Nanobody design against a bacterial plasmid stabilization protein

The nanobody covered a mixed surface on this plasmid stabilization protein: a serine-bearing loop, the face of neighbouring strands, the end of a helix and the C-terminal tail. All structures and outcomes described here were model predictions, and none was checked by experiment.

Target sequence: MILKNVGSVPQTPIYLPEARNAVKKLPPAIKPSVKHGIERFINHPFDGKELVDELSSFRSIAIGKYRIIYMIIEKQRLIEIYFIGHRRDVYMSFKELLEKINKSPF

Starting nanobody: EVQLVESGGGQVETGGSLRLSCQASGSSFSLYNMAWFRQRPGKEREFVATIRGSDGATTYGSSVKGRFTISRDNAKSTVYLQMNSLKPEDTAVYYCYAQFLRRESWGQGTQVTVSS

Here is the predicted structure of the unmutated complex.
Amino acid sequence: MILKNVGSVPQTPIYLPEARNAVKKLPPAIKPSVKHGIERFINHPFDGKELVDELSSFRSIAIGKYRIIYMIIEKQRLIEIYFIGHRRDVYMSFKELLEKINKSPF
Amino acid sequence: EVQLVESGGGQVETGGSLRLSCQASGSSFSLYNMAWFRQRPGKEREFVATIRGSDGATTYGSSVKGRFTISRDNAKSTVYLQMNSLKPEDTAVYYCYAQFLRRESWGQGTQVTVSS
């Protein structure tokens, strides 16, 4: 019997438009470390902290003073990156963003 | 992602009332925009009512306005449709619908039959 190592294909991250914009606006000195941190965490997505209250479907991971807010879509093996921001105000800023972009189609 | 289970359908006489419930599973229910749709025999699925997650604002289809009331209980992760003054034309499969950003989820539907 041959035991197969199931090669772990990293979950492919999908950046929502606002998250892509946030990466573009990061200070140039920080941007490479944030990008490298994201590449590393996608192999261990459950290591992020689960958020609380109405945000409990989301997780965050810390890269220096910055936080990445994301959701794991297990059935599709996807990571959706929703927001990137400084720890000081990332959660309030994310809640404000969600209120602006989650419009009812009706 | 959210899973939706409707209940409360059944048979009722013209002029009667029914209350539909939709239980959502998962987290962050208060962020979701919730709605009811229906599919009458031989017709396309049509909008009935919606309730916004952010502020609870409601909108109704013209054929049900004044007779139906959508509401939600975020603590129970449940959305309701109170249907009053039912007519035979309200006979349909009623579907719960949830939307968050680009994600949509549909329930399996519950049959409402209004007899003459």

Residues are numbered sequentially along each chain, without an antibody numbering scheme. Each trial made paired substitutions in the binder and was compared with the baseline, the best design up to that point.

Trial 1 made Y97R and L101R in CDR3. Y97 had rested on target F106, and L101 on target Y82, I101 and N102, with its backbone hydrogen-bonded to N102. Basically, the pair pushed predicted binding downward, and the starting design stayed. No reliable pose emerged; two new charges at largely nonpolar contacts may have been hard to accommodate.

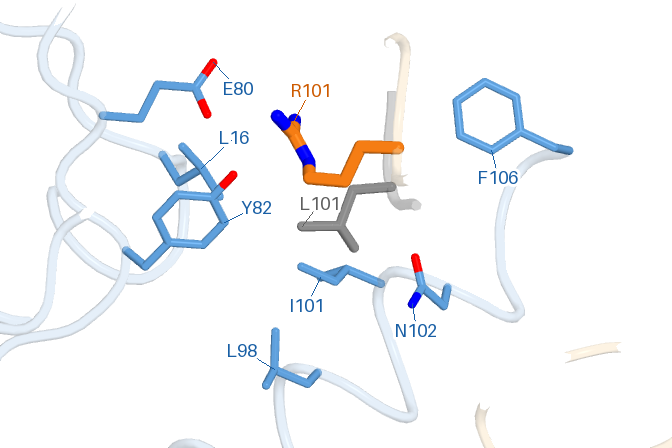
L101R near target Y82, I101 and N102, with the old side chain gray, the new one orange and target residues blue. Only one of the repeated predictions is pictured each time, with dashes for its possible hydrogen bonds; only those that persist from model to model count as bonds in the text.

Trial 2 combined S28T in CDR1 with L101E. S28 had hydrogen-bonded to target S57 and to the backbone of E54, S56 and S57, while L101 lay against target Y82 and I101. Relative to the baseline, the modelled interaction was much weaker. The complex could not be placed confidently. A branched side chain might have crowded the loop, or a carboxylate might have been costly to bury.

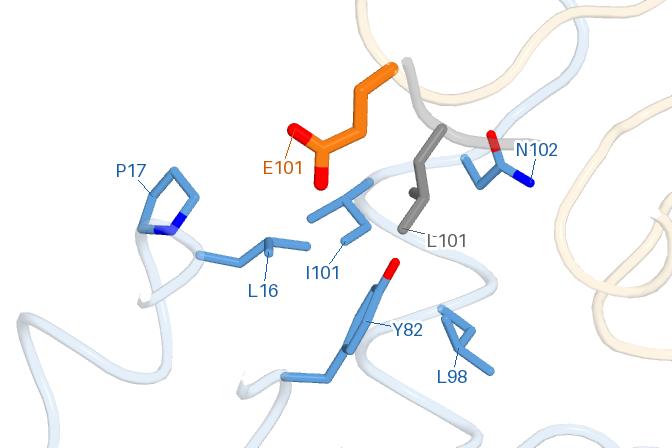
L101E beside target L16, Y82, I101 and N102.

Trial 3 made S27R in CDR1 and T50S in CDR2. S27 had packed and hydrogen-bonded against target S56 and S57, and T50 had touched target F106. With both in place, the binder was predicted to hold more tightly, and this became the baseline. R27 stayed on the loop and added a salt bridge to target E50, plausibly through its longer reach. S50 still met target F106, now joined by binder A35, so either substitution could have helped.

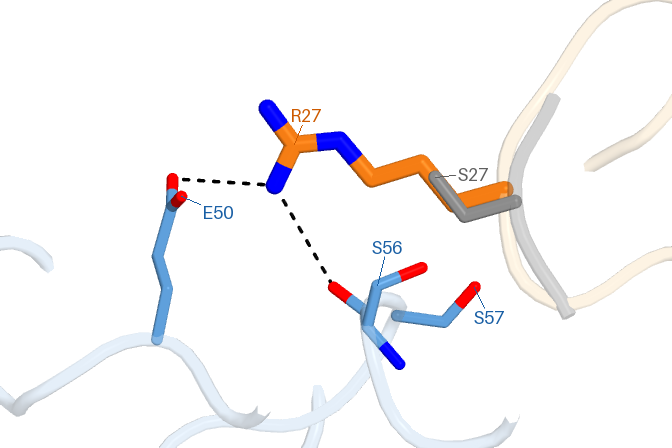
S27R with target E50, S56 and S57.

Trial 4 introduced N33K and A35M in CDR1, where N33 had touched target S104 and A35 target F106. The pair likely disfavored complex formation strongly in the model and was dropped. No dependable pose resulted. Both side chains were larger and may have taken space the target's tail needed.

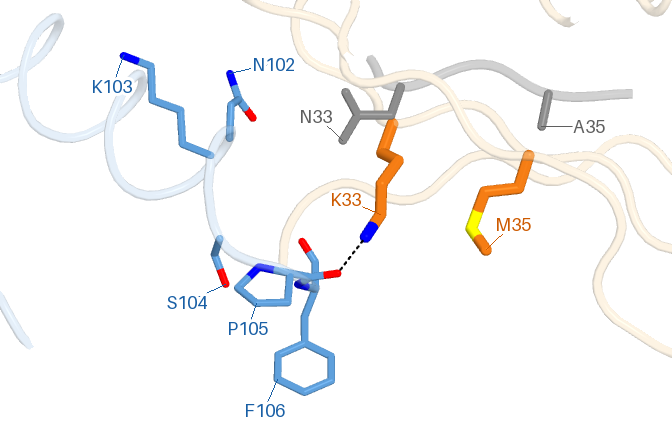
N33K and A35M along the target's tail, including S104, P105 and F106.

Trial 5 paired R27S with N33G. R27 had formed the salt bridge to target E50, and N33 had leaned on target S104. Predicted binding fell sharply, leaving the baseline unchanged. The pose was uncertain, but serine could not supply the charge and glycine had no side chain to offer the tail.

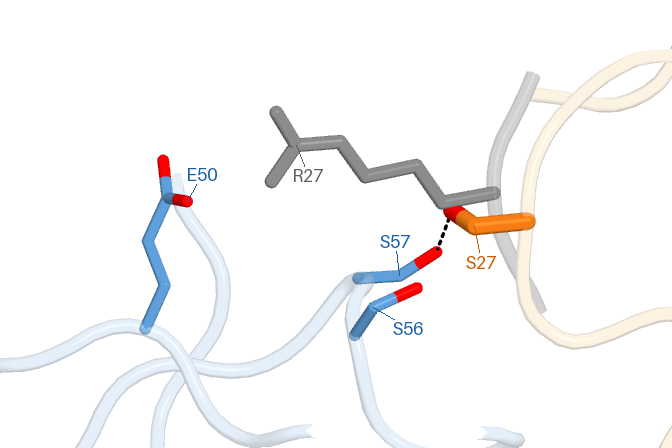
R27S with target E50, S56 and S57.

Trial 6 made S28T and F100V. S28 had hydrogen-bonded to the target loop around S57, and F100 in CDR3 had packed against target F58, L98 and N102. Against the baseline, the computed interaction was far weaker, with no trustworthy pose. Valine probably could not fill the ring's space, although S28T had now appeared in two large losses and was equally suspect.

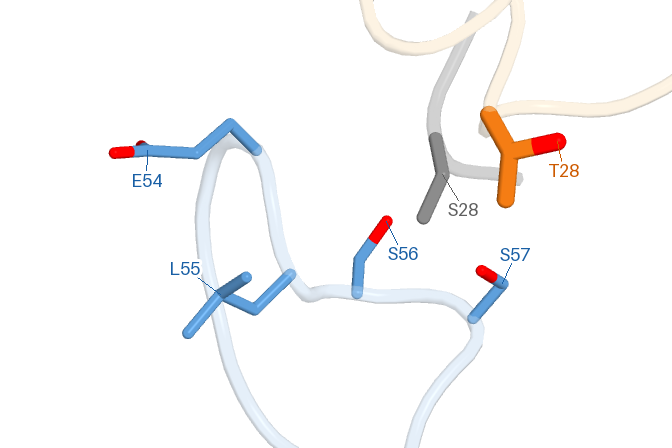
S28T beside target E54, L55, S56 and S57.

Trial 7 combined S54R in CDR2 with L101V. S54 had made no lasting contact, while L101 had touched target Y82, I101 and N102. This variant was predicted to bind more tightly and became the baseline. R54 lay against target E99, where its charge was complementary, though no salt bridge appeared. V101 kept leucine's contacts. Binder F100 now reached target Y82, and binder N33 and Q99 gained hydrogen bonds to target N102 and the K103 backbone, respectively, suggesting a closer overall fit.

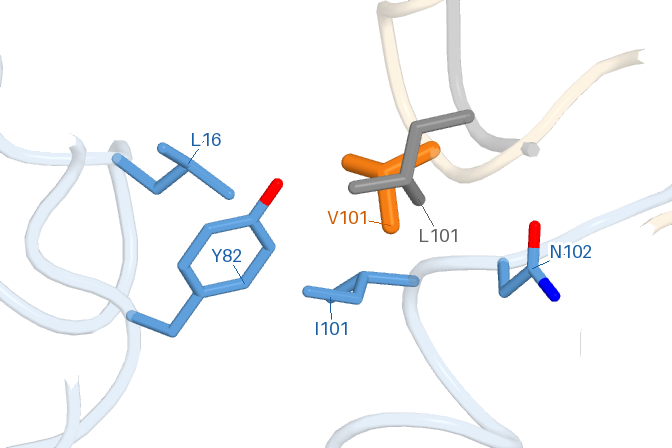
L101V with target L16, Y82, I101 and N102.

Trial 8 made T59E in CDR2 and V101T. T59 had only grazed target F106, and V101 had packed on target Y82, I101 and N102. The prediction disfavored complex formation, so neither was kept. E59 found no steady partner, T101 exchanged packing on target Y82 for a hydrogen bond, and binder N33 lost its bond to target N102. A hydroxyl may have been poor compensation for nonpolar contact.

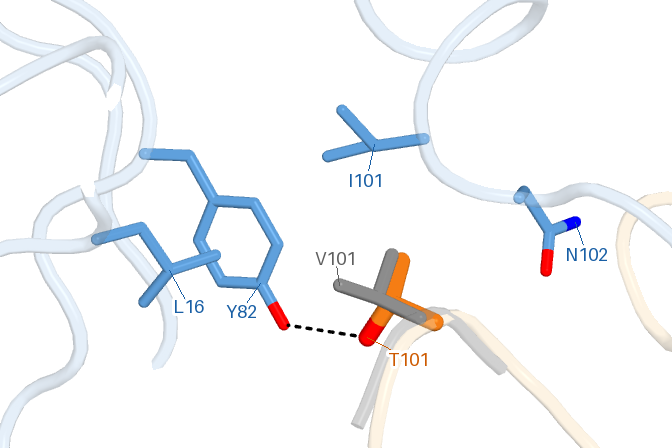
V101T with target Y82, I101 and N102.

Trial 9 introduced S28R and T59S. S28 had bonded to target S57 and the loop backbone, whereas T59 had scarcely met target F106. Basically, the pair drove predicted binding steeply down and was discarded. No firm pose was found. Arginine seemed the likelier cause, being much too long to reproduce serine's close hydrogen bonds.

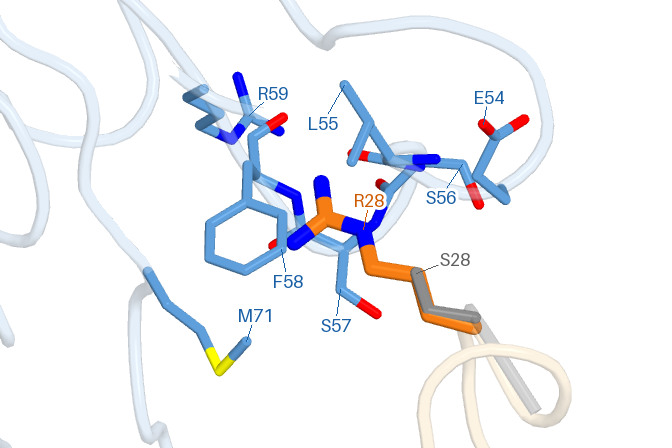
S28R laid onto the earlier design's pose, near target E54, S56 and S57.

Trial 10 made V101Y and R103H in CDR3. V101 had touched target Y82, I101 and N102; R103 had packed on target I73, hydrogen-bonded to Q76 and formed a salt bridge with E80. Relative to the baseline, the modelled interaction was stronger, and both substitutions were carried forward. Y101 reached target L16 while keeping Y82, I101 and the backbone bond to N102. H103 retained target I73 and hydrogen-bonded to E80. Broader aromatic packing may have outweighed the lost salt bridge and the hydrogen bonds given up by binder N33 and Q99.

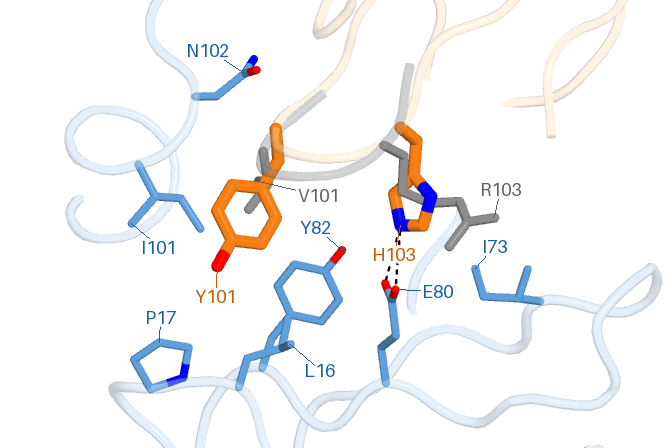
V101Y and R103H with target L16, I73, E80, Y82 and I101.

Trial 11 paired R27S with F100H. R27 had engaged target E50, S56 and S57, and F100 had sat among target F58, M71, Y82, L98 and N102. The variant was predicted to bind far more loosely and was set aside. It had no reliable pose, possibly because it both removed a salt bridge and put a polar ring in a mostly hydrophobic pocket.

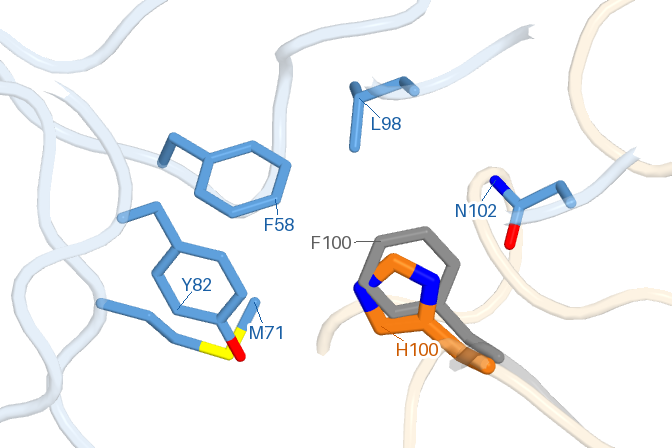
F100H among target F58, M71, Y82 and L98.

Trial 12 made L31T in CDR1 and R54Y. L31 had packed on target E54 and bonded through its backbone to target N102, while R54 had touched target E99. In the model, the pair strongly disfavored complex formation and was rejected. T31 hydrogen-bonded to target S57 and the E54 backbone, and Y54 to target E99, but binder R27 lost its hold on target S56 and S57. The new bonds may have come at the cost of CDR1's fit.

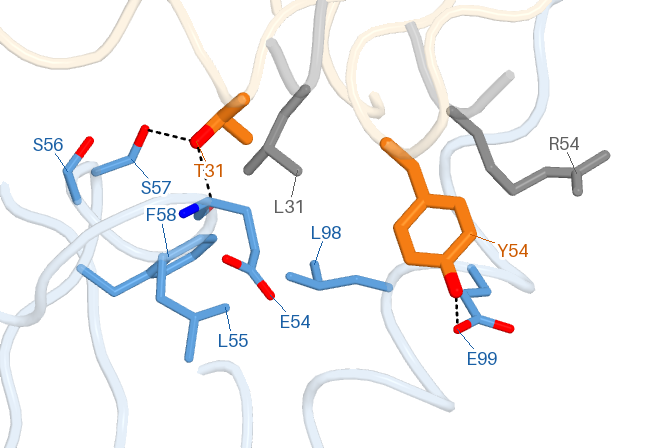
L31T and R54Y with target E54, S57 and E99.

Trial 13 introduced Y97W and F100Y. Y97 had rested on target F106, and F100 had occupied the pocket around target F58 and M71. Predicted binding went down, and the baseline held. W97 added target P105 and Y100 kept phenylalanine's partners, but binder A35 lost target F106. The larger ring may have nudged the tail, or the added hydroxyl may have suited the pocket poorly.

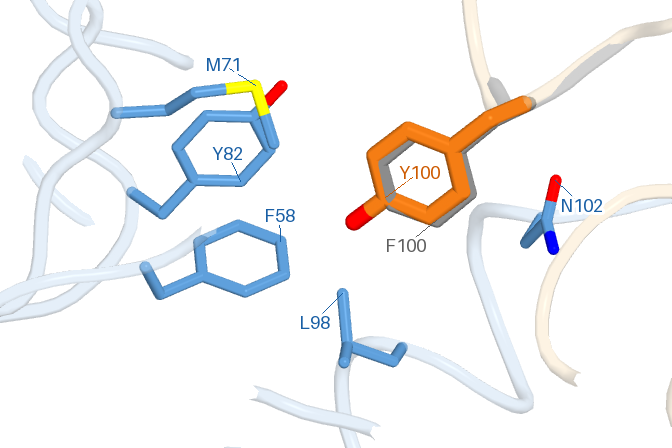
F100Y among target F58, M71, Y82 and L98.

Trial 14 combined S30T in CDR1 with Y101R. S30 had brushed target E54, and Y101 had packed on target L16, Y82 and I101. The computed interaction was weaker than the baseline's, so the pair was not kept. T30 remained marginal. R101 preserved tyrosine's partners, added packing on target N102 and hydrogen-bonded to Y82. The contacts did not explain the loss, though partly burying a charge might have.

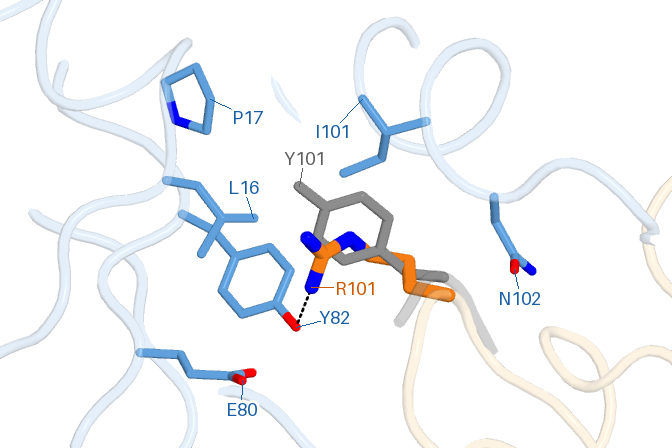
Y101R with target L16, Y82, I101 and N102.

Trial 15 made F100D and R102K in CDR3. F100 had filled its pocket, while R102 had touched target L16 and formed a salt bridge with target E80. With these in place, the binder was expected to hold far more loosely, and the baseline stayed. No confident pose emerged. Lysine conserved the charge, so aspartate among hydrophobic side chains was the more plausible cause.

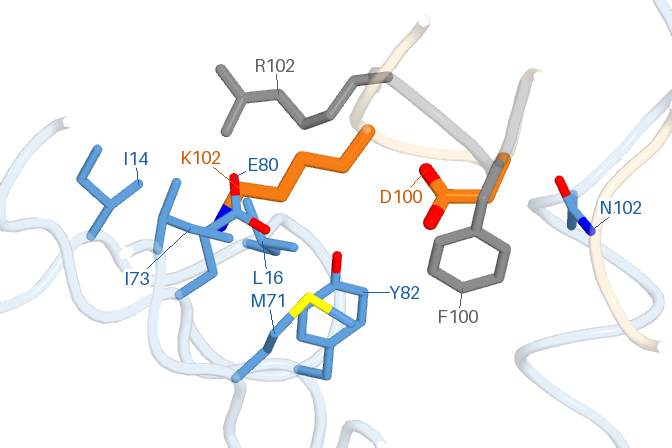
F100D and R102K laid onto the earlier design's pose, near target L16, M71, E80 and Y82.

Trial 16 paired R54I with Y101L. R54 had lain against target E99, and Y101 against target L16, Y82 and I101. The pair was predicted to disfavor complex formation heavily and was dropped. I54 still touched target E99 but offered no complementary charge. L101 did not reach target L16, and binder F100 lost target Y82, suggesting looser CDR3 packing.

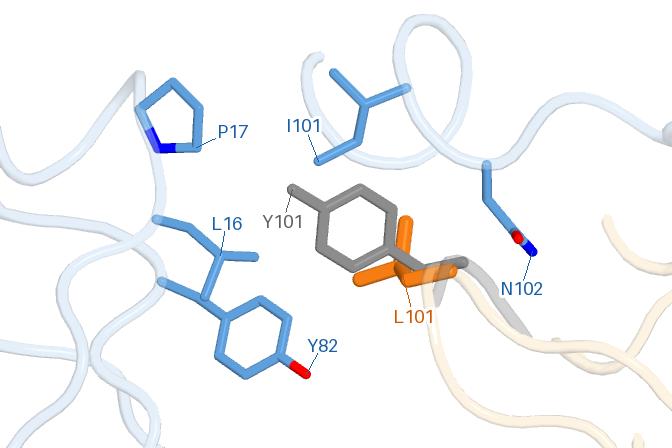
Y101L with target L16, Y82 and I101.

Trial 17 made L31N and R52H, the latter in CDR2. L31 had packed on target E54, and R52 on target S104. Basically, these sent predicted binding far downward, and neither was retained. H52 still touched target S104. N31 traded the packing for a hydrogen bond to target S57, and binder S28 lost its bond to the target E54 backbone. As in trial 12, a polar residue at 31 may have unsettled CDR1.

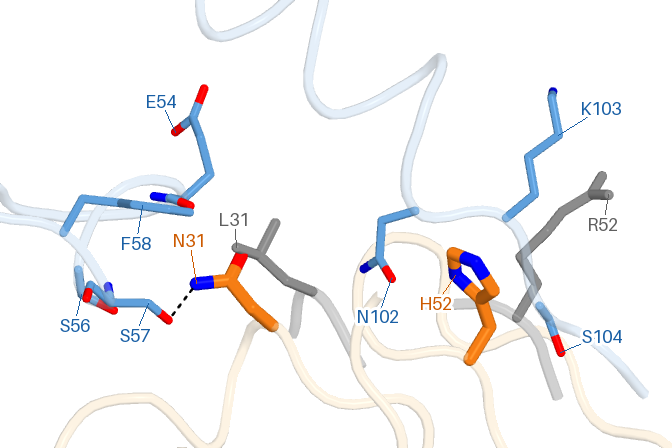
L31N and R52H with target E54, S57 and S104.

Trial 18 introduced R27N and S28A. R27 had bridged to target E50, and both residues had hydrogen-bonded to the target loop around S57. Relative to the baseline, the modelled interaction was much weaker, and the pair was discarded. Both new residues merely skimmed the loop, and binder F100 lost target Y82. Removing the charge and the hydroxyl together probably released this edge of the interface.

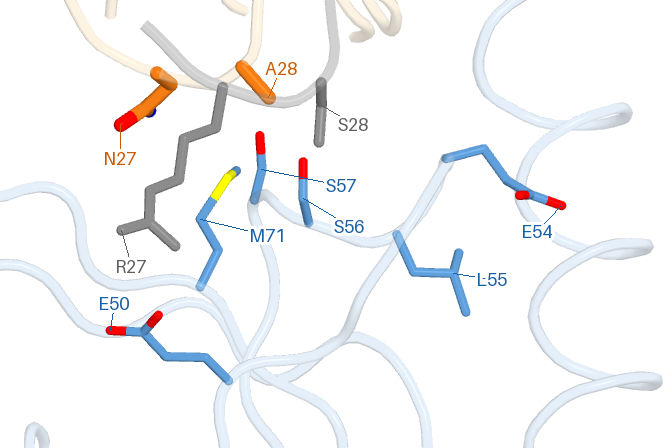
R27N and S28A with target E50, E54, S56 and S57.

Trial 19 combined S50T with Y101L. S50 had touched target F106, and Y101 had spanned target L16, Y82 and I101. The variant was predicted to bind much more loosely, so the baseline stood. T50 kept target F106, but L101 again missed target L16 and binder F100 again lost target Y82. The repeat of trial 16 pointed toward Y101L without isolating it.

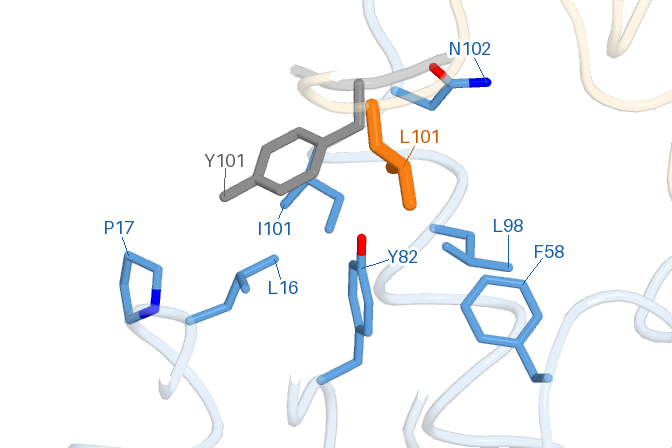
Y101L with target L16, F58, Y82 and I101.

The best design was that of trial 10, carrying S27R, T50S, S54R, L101Y and R103H relative to the start. It was predicted to bind far better than the starting nanobody, with moderate confidence in the modelled interface.

Final nanobody: EVQLVESGGGQVETGGSLRLSCQASGRSFSLYNMAWFRQRPGKEREFVASIRGRDGATTYGSSVKGRFTISRDNAKSTVYLQMNSLKPEDTAVYYCYAQFYRHESWGQGTQVTVSS

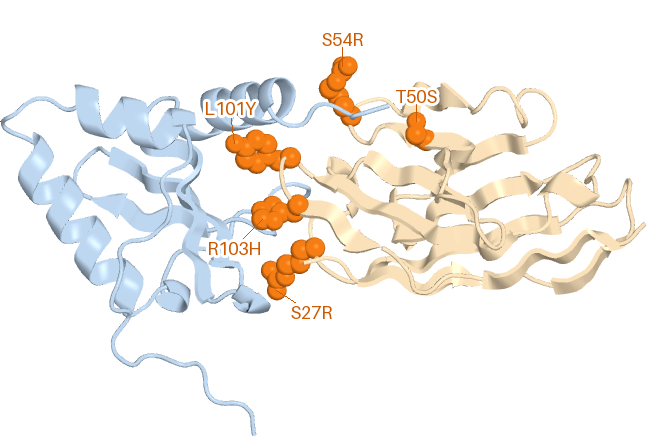
The final complex, with the target pale blue, the binder pale orange and side chains that differ from the start as orange spheres.

Because substitutions always came in pairs, individual preferences remained inferences. In CDR3, the predictions favored phenylalanine at binder 100, in the pocket formed by target F58, M71, Y82 and L98, and tyrosine at 101, broad enough to reach target L16. Binder R102 and H103 supplied polar partners for target E80. In CDR1, they favored arginine at 27 for target E50, serine at 28 for close hydrogen bonds to the loop, and leucine at 31 against target E54. Arginine at binder 54 suited target E99. Target F106 sat against binder F37, F47 and Y97, with small residues at 35 and 50 leaving it room.

The predictions argued against smaller or more polar residues at binder 100, charge or a return to leucine at 101, shortening R27, replacing S28 and adding bulk beside the target's tail. New hydrogen bonds that displaced nonpolar packing repeatedly accompanied weaker predicted binding.